Mutating an antibody Fv against a HIRAN domain-containing protein

The target was a HIRAN domain-containing protein from Hyphomicrobiales, possibly a single domain of the full protein.

Target sequence: MRPGRGWVVPVVGESRYQDVLQMLYRKNGGSGHDIKVSAALVPENDNAADPNAVRVEIESRGVGYLPREMALEYRAALGESSGQCSAKIVGGFELDGGSSAHFGVKLNLAWPPRMK

Starting Fv: VH: EVQLVESGGGLVQPKGSLKLSCATSGFTFSDYWMHWVRQAPGKDLEWVARIDTKSNNYATYYAASVKDRITISRDDSQSMLYLEMNSLRSEDTAMYYCVRSGGDDYDPALYFWGQGTTLTVSS VL: EIQMTQTTSSLSASLGDRVTISCRASQDIRNYLNWYQQQPDGAVKLLIYYTSKLESGVPSRFSGSGSGTDYSLTITNLEQEDIATYFCQQDARLPLTFGGGTKLEIK

In silico complex, binder last:
Amino acid sequence: MRPGRGWVVPVVGESRYQDVLQMLYRKNGGSGHDIKVSAALVPENDNAADPNAVRVEIESRGVGYLPREMALEYRAALGESSGQCSAKIVGGFELDGGSSAHFGVKLNLAWPPRMK
Amino acid sequence: EVQLVESGGGLVQPKGSLKLSCATSGFTFSDYWMHWVRQAPGKDLEWVARIDTKSNNYATYYAASVKDRITISRDDSQSMLYLEMNSLRSEDTAMYYCVRSGGDDYDPALYFWGQGTTLTVSS
Amino acid sequence: EIQMTQTTSSLSASLGDRVTISCRASQDIRNYLNWYQQQPDGAVKLLIYYTSKLESGVPSRFSGSGSGTDYSLTITNLEQEDIATYFCQQDARLPLTFGGGTKLEIK
């Protein structure tokens, strides 16, 4: 995938994948800072939430999705093609009441998306 | 406190019509996808329909068994969900549940359920 | 559509027991598997979502596991309040589909 000018493309739906993100974060040397990883973008045609969904995977594990409107733009530009890009796992904040940190993912991807 | 209260069930003759309502409170109704799920007596739970939020133009989705006979709708200003059913059949006899899931966070899990309202289609 | 199978329709156990309820999908559902508890009066409550995530307020004696097509719900230290019917449900693809349920009785 063509890189953008930073890790500014958001990933949504990460709340279901917090244990996976924590594992990936620590496995890749995370300790209070963002870490760079490779992400795959995988069209998911029959997704219950959105038939145009584009799943984001890190090390073959689902970690979230492109936002709905960006998924449509991805599909318009690239059809059914999967892609890869640089990503960051970003740490969250500890919430009141002692909840664990919430992790997020940001992608480095040119917009509109293109293959090289 | 999240509350989902279904109403409008009752006894209806075959080929009749009925409109179920769900009054909601305790959350920002317009932010969430809403569903209807039903259960015939002694049978499995069956997902019936979903309606999305304004951000996806109130897109609707239906189970094949009810498509073209059933319309899901919502009124965000009154925090109401509806299910209009036409051409009723005996297999539509069930408890009908109003259900809230996620929204733009890509989360279709069925987090909150109402107590249900019973529709009986008799001959 | 994805068919969900719970081969055990009813299960009898004693207080304090450990029970496991199985659920099988007709195709890979990539851990998009939820468990619901239905009380005898018809009230339905989400227990577990995404295979193993406990919903808020659900006791830690409930747990879920599985992958691919095979999933299970485990209840340890059974209590009287656990008398209910338990349904699995996939949310990987529309239509959302439920298993046939497993009725748990305390003997």

The site consisted mostly of loops, with some helix and strand, and included Val12 to Val20, Glu44, Asp46 to Asp50, Ala53, Arg55 and Tyr65 to Arg68. Binder residues carry H: or L: for the heavy or light chain, target residues have no prefix, and numbering is sequential along each chain. All structures and binding effects here were computed, not measured.

1. The mutant carried glutamate in place of L:Tyr49, a framework residue that only grazed the target's Arg16. The predicted outcome was a large gain in binding over the starting design. L:Glu49 lay against Arg16 and formed a salt bridge with it. L:Lys53 left Asp19 to rest on Arg16, while L:Tyr50 lost its contact with that arginine. A side chain smaller than tyrosine may have fitted better here, with the charge a possible extra benefit. This mutant became the running best.

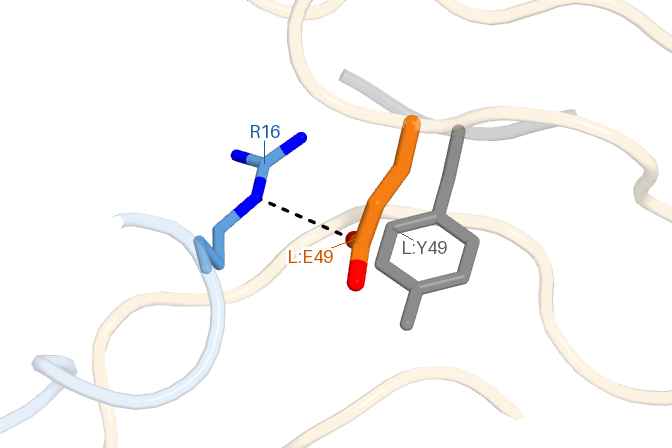
Glutamate in place of L:Tyr49 near Arg16, with the old side chain gray, the new one orange and the target blue. Throughout, dashed lines are the polar contacts of just the one model drawn; some don't hold up in repeat predictions, and the text doesn't count them.

2. Valine went in place of H:Pro108, which had brushed Arg16, Ala48 and Ala49, and isoleucine in place of L:Glu49, which had paired with Arg16. With both mutations made, binding was predicted to be better. H:Val108 settled on Ala48 and Ala49, a nonpolar match for their methyl groups, and L:Ile49 stayed against Arg16. H:Asp104 gained contact with Gly13 and a hydrogen bond to the Glu14 backbone, and H:Trp33 reached Arg68. The salt bridge at L:49 was apparently dispensable in this combination, though neither mutation could be credited alone. Both were carried forward.

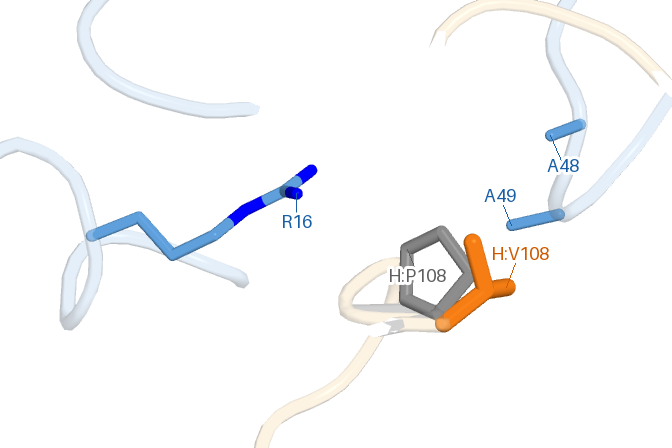
Valine in place of H:Pro108, with target Arg16, Ala48 and Ala49.

3. This mutant had asparagine in place of H:Asp52, phenylalanine in place of H:Lys54, leucine in place of H:Asn56 and asparagine in place of L:Tyr32. H:Asp52 had skimmed Arg68, H:Asn56 had leaned on it, and H:Lys54 had no lasting contact. L:Tyr32 had lain against Arg16 and Tyr17 and hydrogen-bonded to Tyr17 and Tyr65. As modelled, the mutant looked like an improvement. L:Asn32 traded the tyrosine's contacts for a hydrogen bond to Arg16, and L:Tyr50 returned to that arginine. H:Leu56 rested on Arg68, while H:Asn52 and H:Phe54 found no stable partner. Rearrangement around Arg16 may have helped, but the individual effects could not be separated. All four mutations entered the running best.

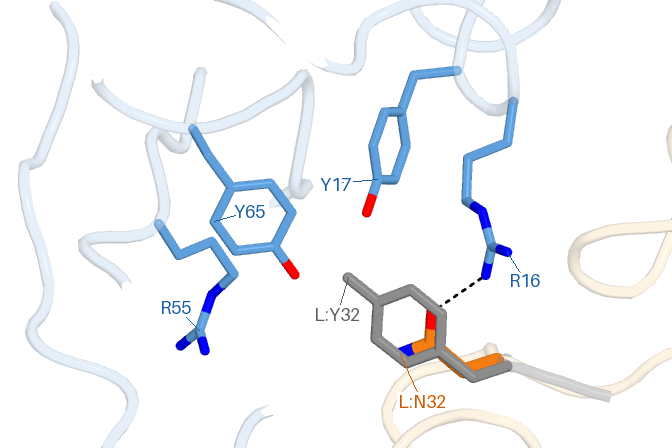
Asparagine in place of L:Tyr32, with target Arg16, Tyr17, Arg55 and Tyr65.

4. Tyrosine went in place of H:Ala109, which had grazed Arg16, and lysine in place of L:Arg30, which had formed a salt bridge with Glu44 while lying against the like-charged Arg55. With these in place, the binder was expected to bind worse. H:Tyr109 made no lasting contact, and L:Lys30 scarcely reached Glu44 or Arg55. The bridge from H:Asp105 to Arg68 and the hydrogen bond from L:Asn32 to Arg16 also disappeared. Lysine may have lacked arginine's reach, although the added tyrosine could have shared the blame. Neither was kept.

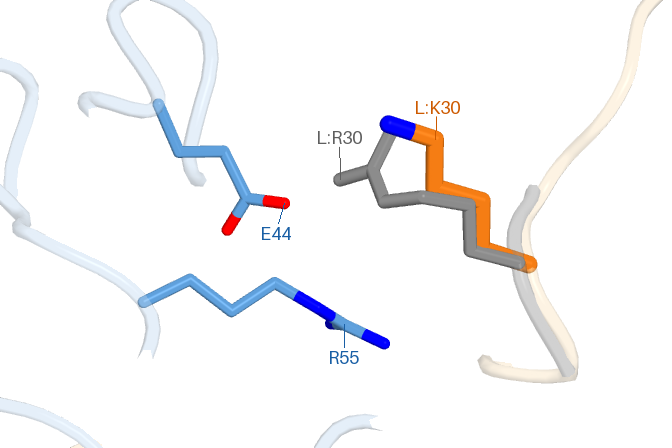
Lysine in place of L:Arg30, with target Glu44 and Arg55.

5. Histidine went in place of H:Asp104 and tyrosine in place of H:Asp105. The former aspartate had touched Gly13 and hydrogen-bonded to the Glu14 and Ser15 backbone and the Ser15 side chain, while the latter had paired with Arg68. The computed outcome was a loss of binding. H:His104 had no stable hold on the target. H:Tyr105 lay against Asp50 and Arg68 and hydrogen-bonded to Asp50, but H:Tyr106 lost its packing with both. Small carboxylates probably suited the loop backbone and the arginine better than rings did. The mutant was dropped.

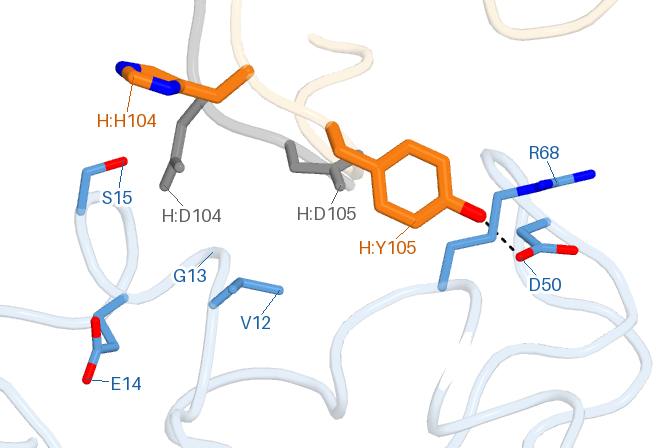
Tyrosine in place of H:Asp105 and histidine in place of H:Asp104, with target Val12 to Ser15, Asp50 and Arg68.

6. Arginine went in place of H:Tyr106 and tyrosine in place of L:Ala92. H:Tyr106 had nestled among Val12, Ala49, Asp50, Ala53, Tyr65 and Arg68, hydrogen-bonding to the Leu66 backbone, and L:Ala92 had shared a backbone hydrogen bond with Ala48. With these mutations made, binding was predicted to be far poorer. H:Arg106 kept the Leu66 bond and paired with Asp50, but packed only against Gly13 and Tyr65 and brought positive charge close to Arg68. L:Tyr92 preserved the backbone bond, while H:Asp104 lost its grip on the backbone of the Gly13 to Ser15 loop. Lost packing and charge repulsion seemed the likeliest costs. The running best stood.

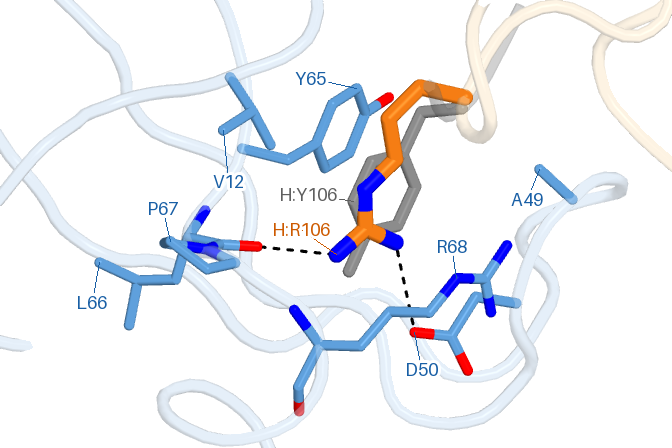
Arginine in place of H:Tyr106, with target Val12, Ala49, Asp50 and Tyr65 to Arg68.

7. The sole mutation was serine in place of L:Asp91, a salt-bridge partner of Arg16. In the prediction, this mutant looked like a step backward. L:Ser91 merely brushed Ala48. H:Tyr106 gained a backbone hydrogen bond with Arg16, but H:Asp104 again lost its bonds to the loop backbone. A short, neutral hydroxyl apparently could not substitute for the carboxylate beside Arg16. The aspartate was retained.

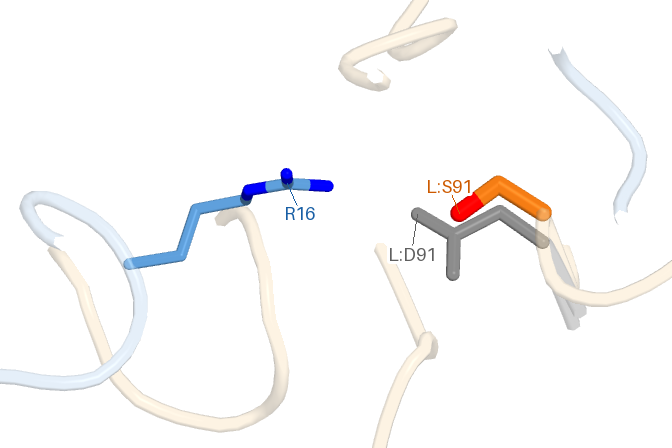
Serine in place of L:Asp91, with target Arg16.

8. Asparagine went in place of L:Lys53, which had rested against Arg16. With it in place, the binder was expected to bind about the same. L:Asn53 hydrogen-bonded to the Arg16 backbone, and H:Asp105 picked up contact with Val12. One modest interaction seemed to have been exchanged for another, and the running best kept its lysine.

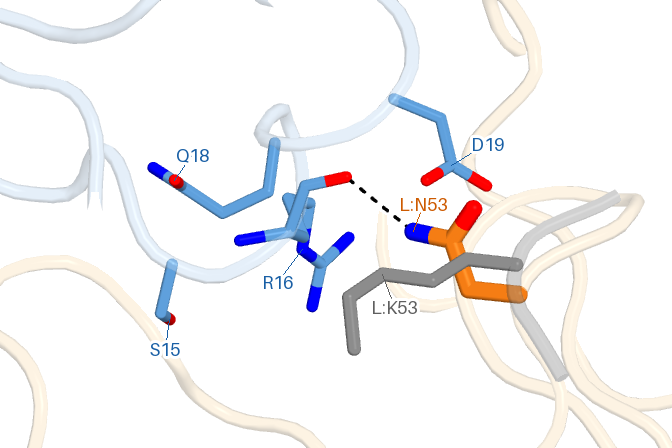
Asparagine in place of L:Lys53, with target Ser15, Arg16, Gln18 and Asp19.

9. Glutamate went in place of H:Trp33, which had covered Ala49 and Arg68, and serine in place of H:Tyr106, whose many neighbours included Val12, Ala49 and Tyr65. The predicted outcome was a large loss of binding. The mutant could not be placed reliably on the target, so no new contacts could be assigned. Removing two aromatic rings probably stripped away much of the packing surface, though the share of each was unknown. Both mutations were discarded.

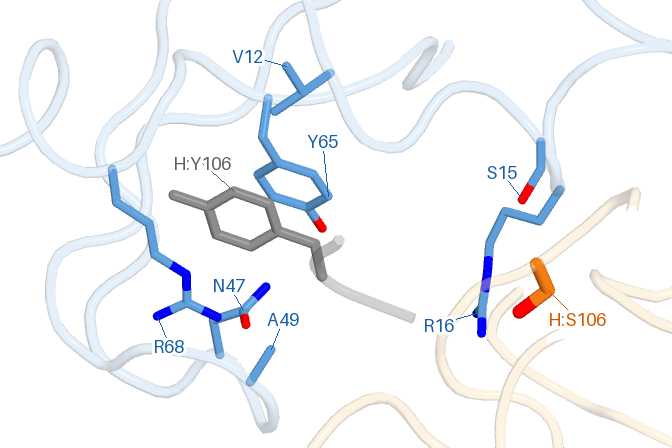
Serine in place of H:Tyr106, laid onto the earlier design's pose, with target residues including Val12, Ala49, Tyr65 and Arg68.

10. This mutant had asparagine in place of H:Gly102, glycine in place of L:Asn31, lysine in place of L:Asn32 and tyrosine in place of L:Ile49. The first two had made no lasting contact, whereas L:Asn32 had hydrogen-bonded to Arg16 and L:Ile49 had leaned on it. With all four made, computed binding was much poorer. L:Lys32 paired with Glu44 and hydrogen-bonded to Tyr65, L:Tyr49 lay against Arg16, H:Asn102 grazed it, and L:Gly31 stayed unengaged. L:Lys53 regained Asp19. These contacts did not explain so large a drop, though losing the L:Asn32 bond and H:Asp104's bonds to the loop backbone may have contributed. Nothing was carried forward.

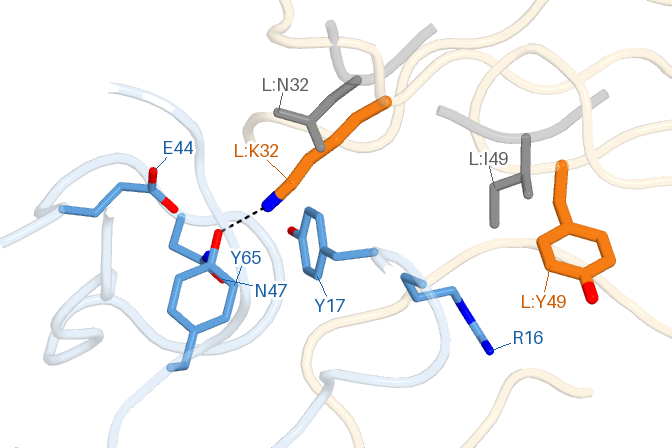
Lysine in place of L:Asn32 and tyrosine in place of L:Ile49, with target Arg16, Tyr17, Glu44, Asn47 and Tyr65.

11. Glutamine went in place of H:Asp107, another salt-bridge partner of Arg16. The modelled mutant looked like a setback. H:Gln107 hydrogen-bonded to Arg16 and the Gly13 backbone, but the charge pairing was gone, as were H:Asp104's bonds to the loop backbone. As at L:91, a neutral polar group seemed an inadequate stand-in for an acid. The running best was unchanged.

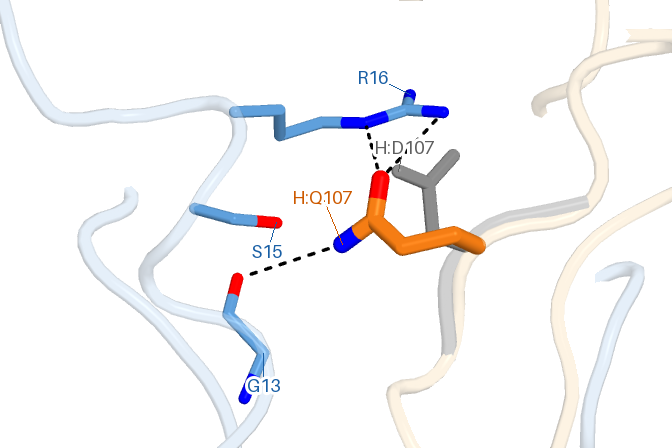
Glutamine in place of H:Asp107, with target Gly13, Ser15 and Arg16.

12. Leucine went in place of H:Tyr106, with its broad packing and its bond to Leu66, and tyrosine in place of L:Arg93, which had lain against Asp46 in a salt bridge. With this pair in place, the binder was predicted to bind far worse. H:Leu106 reached only Ala49 and Tyr65, L:Tyr93 touched Asp46 without a charge to offer, and H:Asp104 slipped from the loop backbone. Hydrophobicity alone may not have sufficed at H:106, but the lost salt bridge confounded that reading. The mutant was set aside.

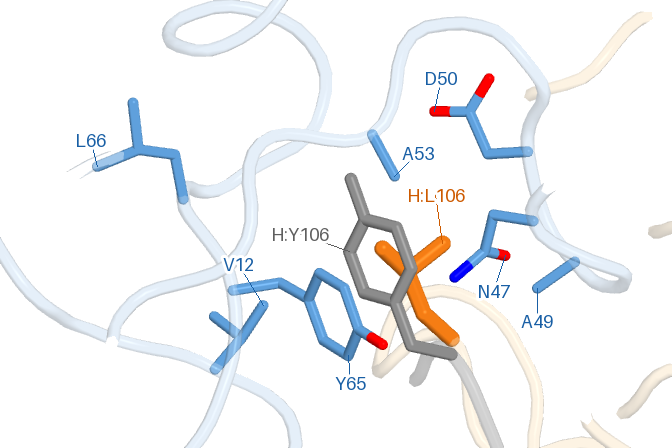
Leucine in place of H:Tyr106, with target residues including Val12, Ala49, Asp50, Ala53, Tyr65 and Leu66.

13. Tyrosine went in place of H:Arg50, which had hydrogen-bonded to the backbone of Ala48 and Ala49. The computed outcome was no real change in binding. H:Tyr50 kept the bond to Ala48. Elsewhere, H:Tyr106 and H:Asp107 gained hydrogen bonds to Asp50 and Ser15 respectively, and H:Asp105 packed against Arg68. A long hydrogen-bond donor seemed adequate here even without a positive charge. The arginine stayed.

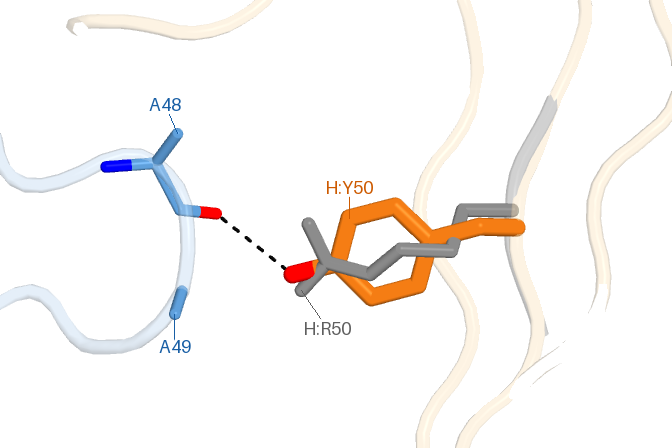
Tyrosine in place of H:Arg50, with target Ala48 and Ala49.

14. The mutant had valine in place of H:Leu56, tyrosine in place of L:Ile49, and glutamate in place of both L:Asp91 and L:Arg93. In that order, the old residues had rested on Arg68, rested on Arg16, paired with Arg16 and paired with Asp46. In the prediction, it looked like a long step backward. H:Val56 and L:Tyr49 hardly reached their arginines. L:Glu91 kept the salt bridge, but L:Glu93 set a negative charge against Asp46, and H:Asp104 lost its bonds to the loop backbone. Repulsion and looser packing plausibly acted together. These mutations were not kept.

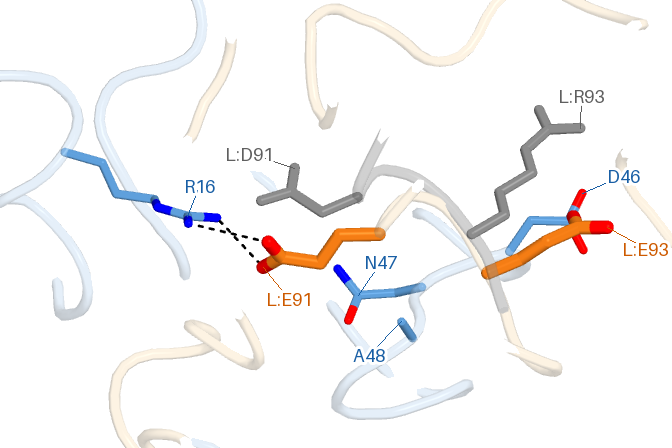
Glutamate in place of both L:Arg93 and L:Asp91, with target Arg16, Asp46, Asn47 and Ala48.

The best design overall was mutant 3, which had a confidently modelled interface and was predicted to bind far better than the start. It differed from the start by H:Asn52, H:Phe54, H:Leu56, H:Val108, L:Asn32 and L:Ile49.

Final Fv: VH: EVQLVESGGGLVQPKGSLKLSCATSGFTFSDYWMHWVRQAPGKDLEWVARINTFSLNYATYYAASVKDRITISRDDSQSMLYLEMNSLRSEDTAMYYCVRSGGDDYDVALYFWGQGTTLTVSS VL: EIQMTQTTSSLSASLGDRVTISCRASQDIRNNLNWYQQQPDGAVKLLIIYTSKLESGVPSRFSGSGSGTDYSLTITNLEQEDIATYFCQQDARLPLTFGGGTKLEIK

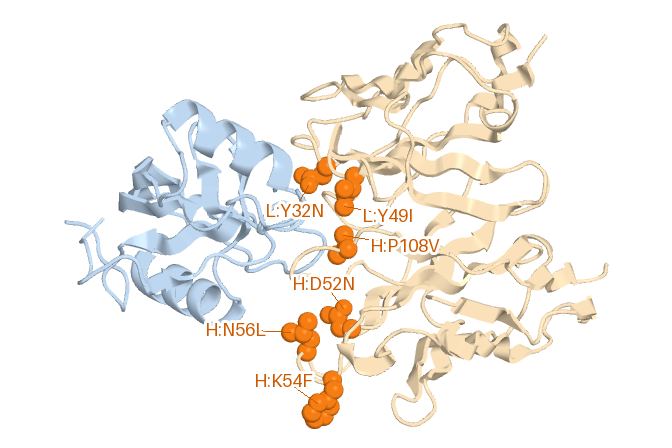
The whole final complex, with the target pale blue, the binder pale orange and side chains that differ from the start as orange spheres.

The predictions favored a binder that surrounded the target's Arg16, with acids at L:91 and H:107, each supported by a single mutation, and a side chain smaller than tyrosine at L:49. On evidence from combined mutations, they also favored tyrosine at H:106, aspartate at H:104 against the Gly13 to Ser15 loop, and nonpolar cover for the Ala48 and Ala49 patch from H:Val108 and H:Trp33. Opposite charges completed the interface, with H:Asp105 facing Arg68, L:Arg30 facing Glu44 and L:Arg93 facing Asp46. Asparagine at L:53 and tyrosine at H:50 were tolerated. The predictions argued against neutralizing L:Asp91 or H:Asp107, replacing H:Tyr106, placing like charges beside Asp46 or Arg68, and pulling H:Asp104 off the loop backbone, which accompanied most of the predicted losses.